# Fitting a nanobody to a DUF4248 domain-containing protein

The surface covered by this nanobody consisted of helices and a connecting loop, with hydrophobic side chains lying among charged ones. It belonged to the target, a DUF4248 domain-containing protein from Cytophagales.

Target sequence: MKREITKTEETGNKPEIFVLKPYNHKQLADFYGVCWLTFQRWVKKHDEEIGKKNGHFYSIKQVLIIFKIFGMPKRFKVSLSEVEEMFKAA

Starting nanobody sequence: EVQLVESGGGLVQPGRSLTLSCAASGFTITDYIVGWYRQAPGKQRELVAAIIVSRIMYRDSVKGRFTISRDNAKNSIYLQMNSLRPEDTALYYCAALGIRNLSLQYWGQGTQVTVSS

Nothing was measured experimentally; all structures and binding effects were computational predictions. Residues were numbered sequentially along each chain, without an antibody numbering scheme. Each candidate carried one new mutation and was compared with the parent sequence, the best design up to that point. Only improvements were carried forward.

## CDR2 and the target's loop and adjoining helix

When Ala50Met was made in the binder, predicted binding went down. Ala50, in the second complementarity-determining region (CDR2), had only grazed target Leu80 and Val83, and the methionine candidate could not be placed reliably on the target. The site may have lacked room for a longer side chain, and alanine stayed.

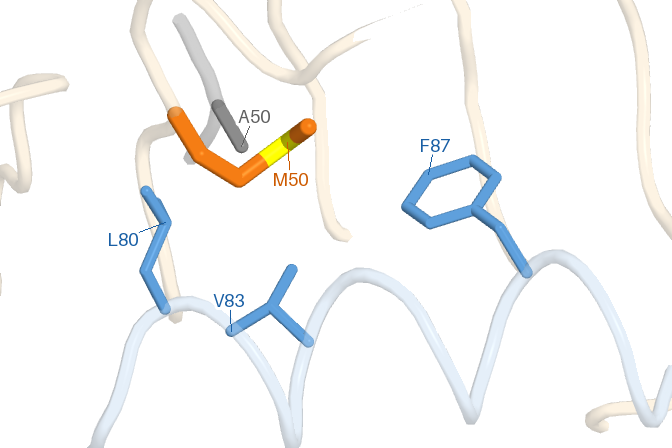
Ala50Met beside target Leu80, Val83 and Phe87, with the old side chain gray, the new one orange and target residues blue. Dashes in these pictures mark polar contacts in a single prediction; a bond that most other predictions lack is treated as absent in the text.

Adding Ser54Glu was predicted to make binding tighter. Ser54 in CDR2 had brushed target Met72, while the glutamate formed no consistent contact in this model, so the contacts did not explain the gain. Glu54 entered the parent sequence.

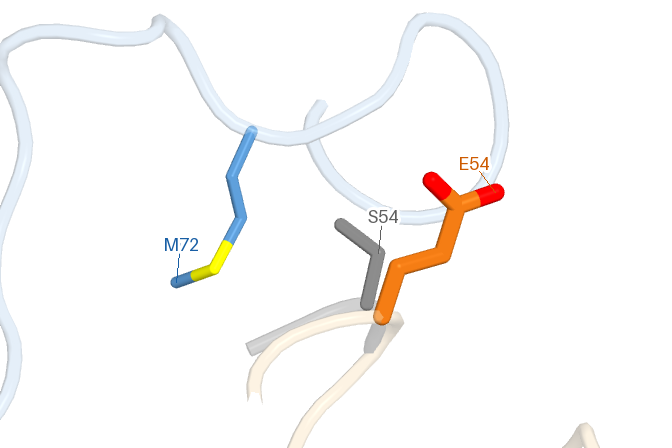
Ser54Glu beside target Met72.

## CDR3 and CDR1 against the helices

Where Ile99Arg was made, computed affinity fell sharply. Ile99 in CDR3 had rested against target Leu64, and arginine left the binding arrangement uncertain. A long, charged side chain probably suited this hydrophobic spot poorly.

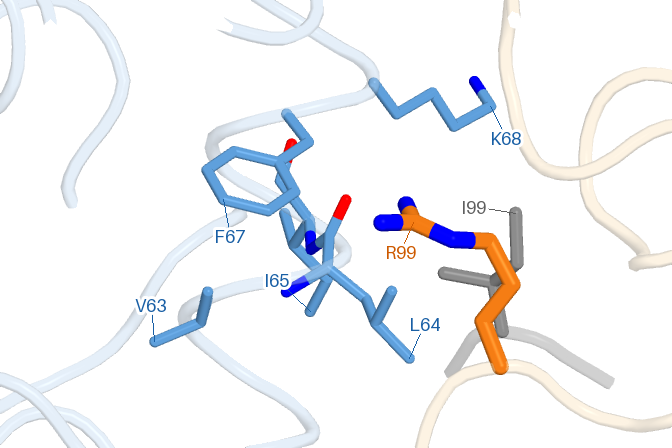
Ile99Arg laid onto the parent's pose, with target Val63, Leu64, Ile65, Phe67 and Lys68.

Given Ala96Leu, the binder was expected to bind about as well as before. Either side chain at this CDR3 position only skimmed target Phe87. Elsewhere, binder Trp107 gained packing against Phe87 while binder Val53 lost it against target Lys68, changes that may have offset each other. The parent sequence kept alanine.

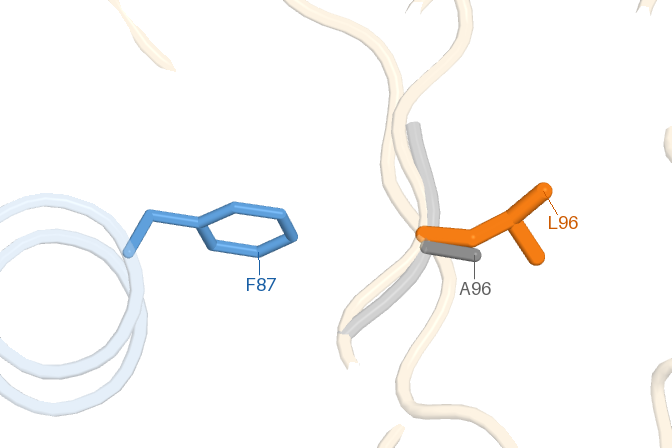
Ala96Leu beside target Phe87.

The Ile33Trp candidate had much lower predicted affinity than the parent sequence. Ile33 in CDR1 had lain against target Met86, but tryptophan yielded no dependable model of the complex. Both residues are hydrophobic, which suggested that the size or shape of the indole ring was the obstacle.

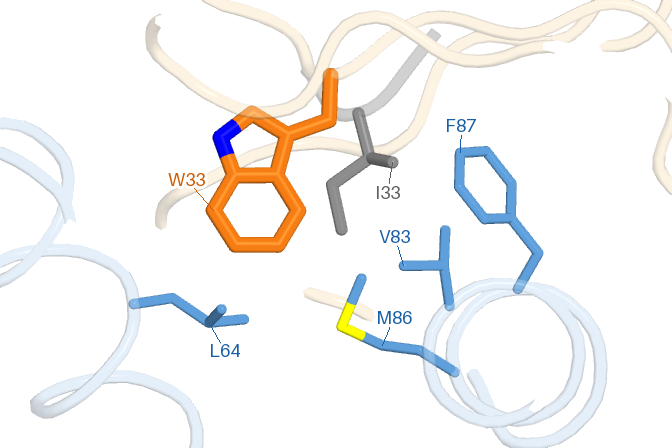
Ile33Trp among target Leu64, Val83, Met86 and Phe87.

When Gln105Thr was made, predicted binding went up. Gln105 in CDR3 had hydrogen-bonded to the backbone of target Phe87; threonine packed against that residue instead, joined by binder framework residue Trp107. A short, branched side chain bearing a methyl group plausibly fitted better beside the phenylalanine. The Trp107 contact was a doubtful explanation on its own, since it had also appeared with Ala96Leu. Thr105 was retained alongside Glu54.

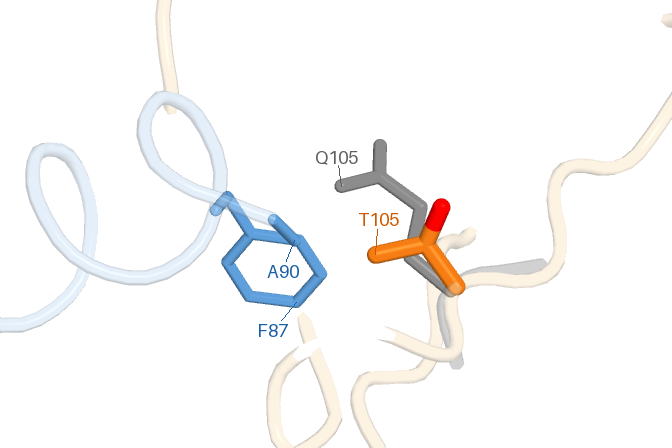
Gln105Thr with target Phe87 and Ala90.

Adding Asp31Phe was predicted to weaken binding. Asp31 in CDR1 had formed a salt bridge with target Lys68, which phenylalanine could only lean against. Binder Leu102 also exchanged target Met86 for Leu64 as a packing partner. The charge pair appeared to be worth more than the aromatic contact, and aspartate stayed.

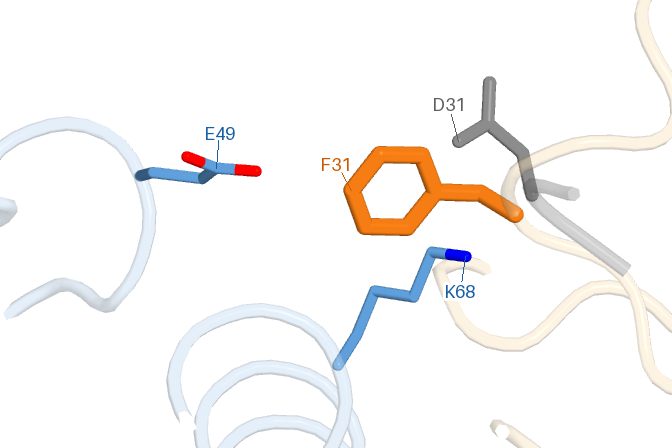
Asp31Phe with target Glu49 and Lys68.

## CDR2 along the loop backbone

Where Arg55Tyr was made, modelled affinity slipped. Arg55 had packed against target Met72 and hydrogen-bonded to the backbones of Pro73 and Phe76. Tyrosine kept a bond to Phe76 and lay against Phe76 and Val78, but gave up the other partners. Binder Glu54 also lost a hydrogen bond to the Met72 backbone, present in the parent's model by then, and binder Leu102 left target Ile60. A new backbone hydrogen bond between binder Arg100 and target Lys61 apparently did not compensate.

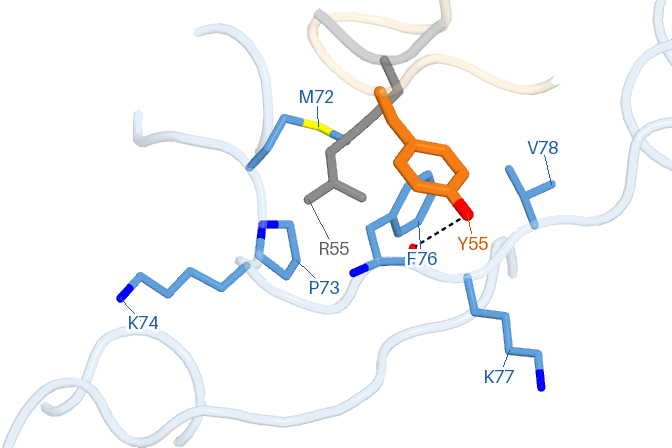
Arg55Tyr with target Met72, Pro73, Lys74, Phe76, Lys77 and Val78.

Given Arg55Glu, the binder was expected to bind less well. Glutamate formed a salt bridge with target Lys77 but kept none of arginine's contacts. Together, the two replacements suggested that this loop favored arginine's reach and its ability to donate hydrogen bonds to several backbone carbonyls at once.

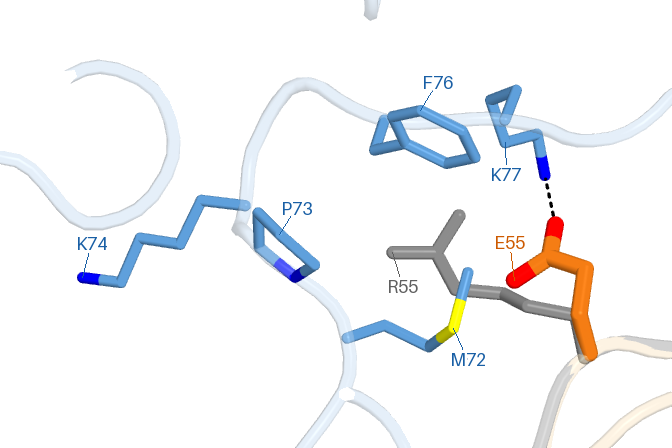
Arg55Glu with target Met72, Pro73, Lys74, Phe76 and Lys77.

## CDR2 and CDR3 around the Leu80 to Phe87 helix

The Met57Trp candidate showed a large decrease in predicted affinity relative to the parent sequence. Met57 in CDR2 had nestled against target Val78, Ser79, Leu80 and Val83, where loop met helix. No trustworthy pose emerged with tryptophan, whose rigid ring probably could not follow this contour as a flexible methionine did.

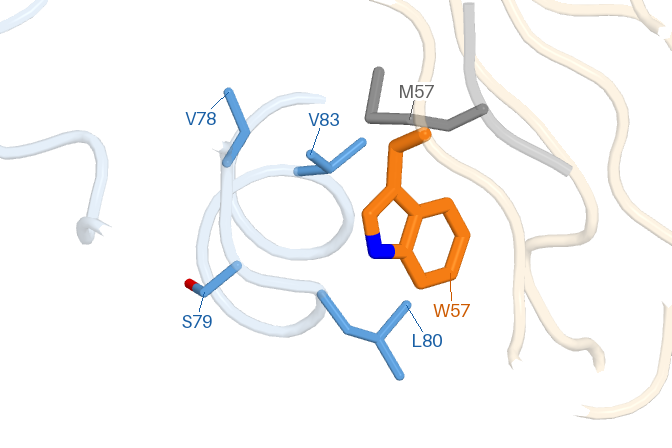
Met57Trp with target Val78, Ser79, Leu80 and Val83.

When Leu97Met was made, predicted binding went down. Both side chains at this CDR3 position sat against target Met86 and Phe87, so the direct contacts offered no explanation. Farther away, binder Leu102 lost its packing with target Ile60, and binder Arg100 gained a backbone hydrogen bond with target Lys61. Leucine's branched shape may have helped to position CDR3.

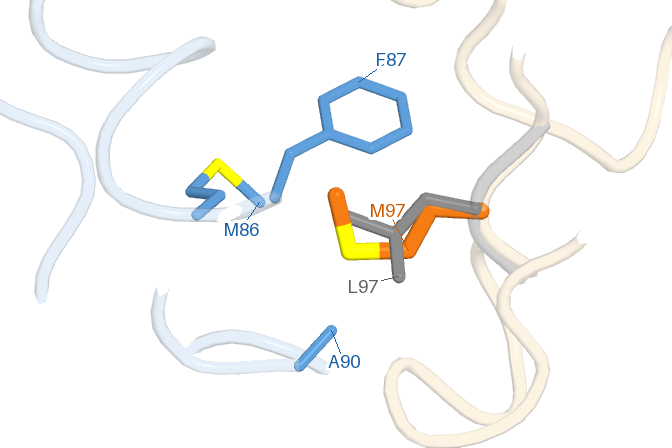
Leu97Met with target Met86, Phe87 and Ala90.

Adding Met57Asn was predicted to make binding weaker. Asparagine hydrogen-bonded to the backbone of target Val78 but surrendered methionine's broad packing. Read with the tryptophan result, this suggested that the position needed nonpolar surface in an adaptable shape. Methionine remained in the parent sequence.

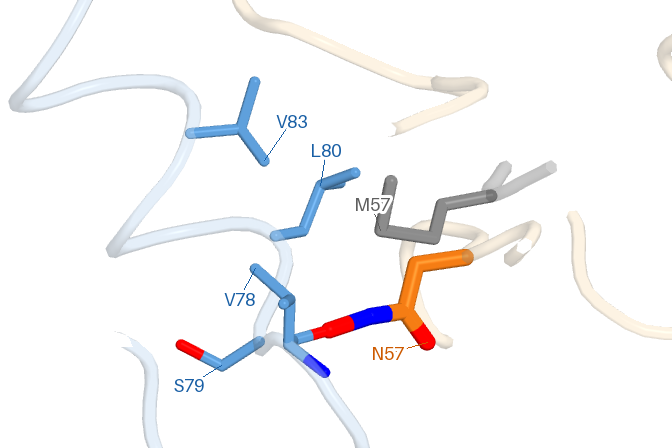
Met57Asn with target Val78, Ser79, Leu80 and Val83.

## The helical faces and their margins

Where Ile99Asn was made, computed affinity dropped steeply. Packing against target Leu64 gave way to a glancing contact with Lys61, and the interface shifted. Binder Ile33 moved from target Met86 to Phe87, and binder Ile52 from target Val83 to Phe18. Binder Leu102 picked up target Leu20, while binder Glu54 lost its packing with target Met72. Since arginine had also fared badly here, Ile99 seemed to act as a hydrophobic anchor.

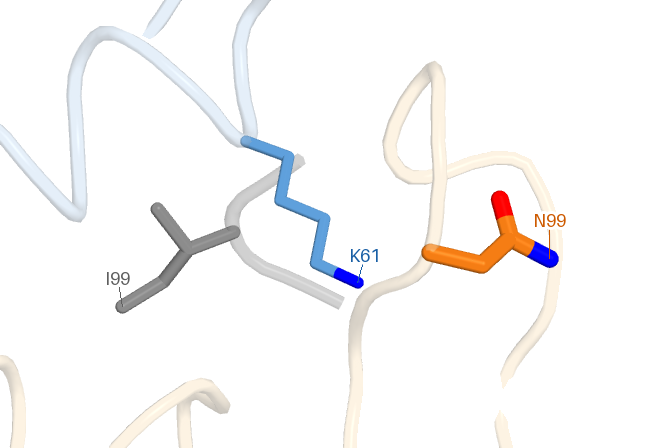
Ile99Asn near target Lys61, with the parent binder laid onto the new pose.

Given Ser103Trp, the binder was expected to bind the target worse. Serine and tryptophan at this CDR3 position both made only marginal contact with target Ala90, although binder Ile33 gained packing against target Phe87. These contacts left the decline unexplained.

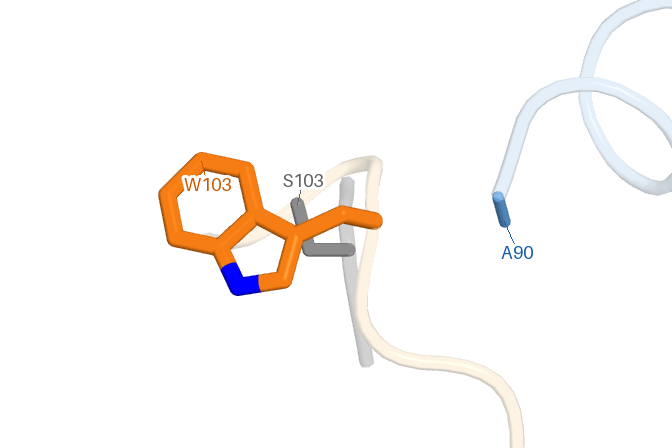
Ser103Trp beside target Ala90.

The Ala50Lys candidate had far lower predicted affinity than the parent sequence. Alanine in CDR2 had lightly touched target Leu80 and Val83, whereas lysine produced no convincing bound arrangement. As with methionine, crowding was a likely cause, perhaps compounded by placing a charge beside hydrophobic residues.

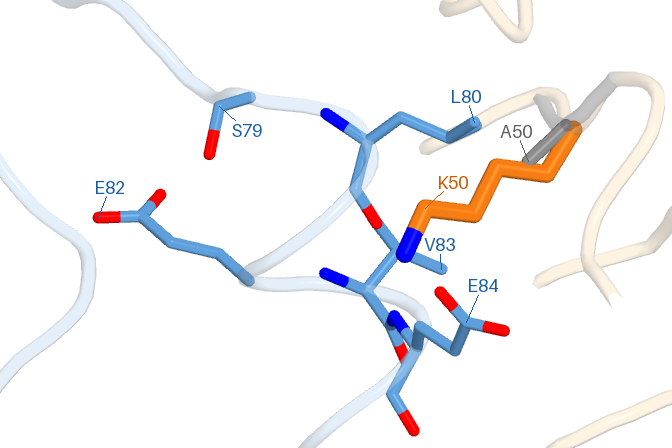
Ala50Lys laid onto the parent's pose, with target Ser79, Leu80, Glu82, Val83 and Glu84.

When Arg100Tyr was made, predicted binding went up. Arg100 in CDR3 had formed a salt bridge with target Glu49, hydrogen-bonded to its backbone, and packed against Glu49 and Ile65. Tyrosine gave up the salt bridge but still hydrogen-bonded to Glu49 and extended the packing to target Lys68. Binder Leu102 also gained contact with target Leu64. An aromatic ring tipped with a hydroxyl probably suited this mixture of nonpolar and charged surface, and Tyr100 was kept.

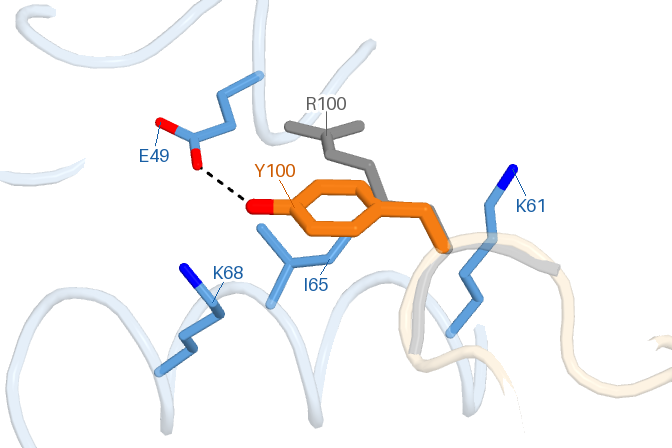
Arg100Tyr with target Glu49, Lys61, Ile65 and Lys68.

## The interface as a whole

The best design carried Ser54Glu+Arg100Tyr+Gln105Thr. It was predicted to bind far better than the starting nanobody, and its interface was modelled with confidence.

Final nanobody sequence: EVQLVESGGGLVQPGRSLTLSCAASGFTITDYIVGWYRQAPGKQRELVAAIIVERIMYRDSVKGRFTISRDNAKNSIYLQMNSLRPEDTALYYCAALGIYNLSLTYWGQGTQVTVSS

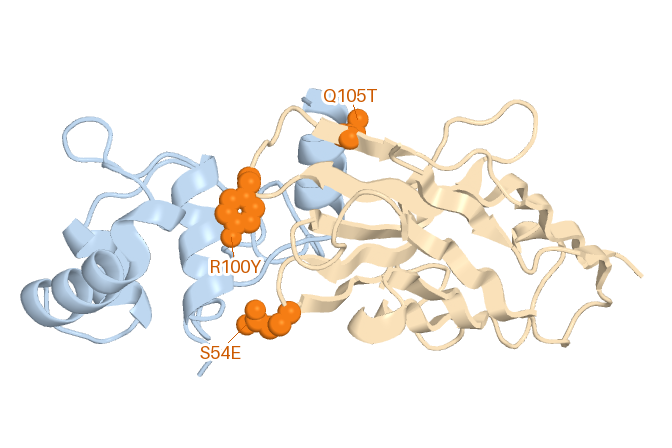
The whole final complex, with the target pale blue, the binder pale orange and the side chains that differ from the start as orange spheres.

The predictions favored closely fitted hydrophobic side chains against the target's helices. Binder Ile99 met target Leu64 and Ile65, binder Ile33 met target Met86, binder Leu97 met target Met86 and Phe87, and the binder's flexible Met57 covered the junction around target Leu80. Compact Thr105 on the binder was preferred to glutamine beside Phe87. Binder framework residues Tyr37, Leu47 and Trp107 added packing, although they were never varied.

Favored polar contacts depended on the site: an acidic residue at binder position 31 for target Lys68, arginine at 55 for the target's loop backbone, and tyrosine at 100 for target Glu49 and its surroundings. Glutamate was preferred to serine at binder position 54. In the final model it lay against target Gly71 and Met72 and hydrogen-bonded to the Met72 backbone, though it had made no steady contact when introduced.

The predictions argued against enlarging binder Ala50, placing tryptophan at 33, 57 or 103, swapping Leu97 for methionine, or trading away the polar contacts of Asp31 and Arg55. They also disfavored polar replacements for Met57 and, especially, Ile99, where the target appeared to need a nonpolar partner.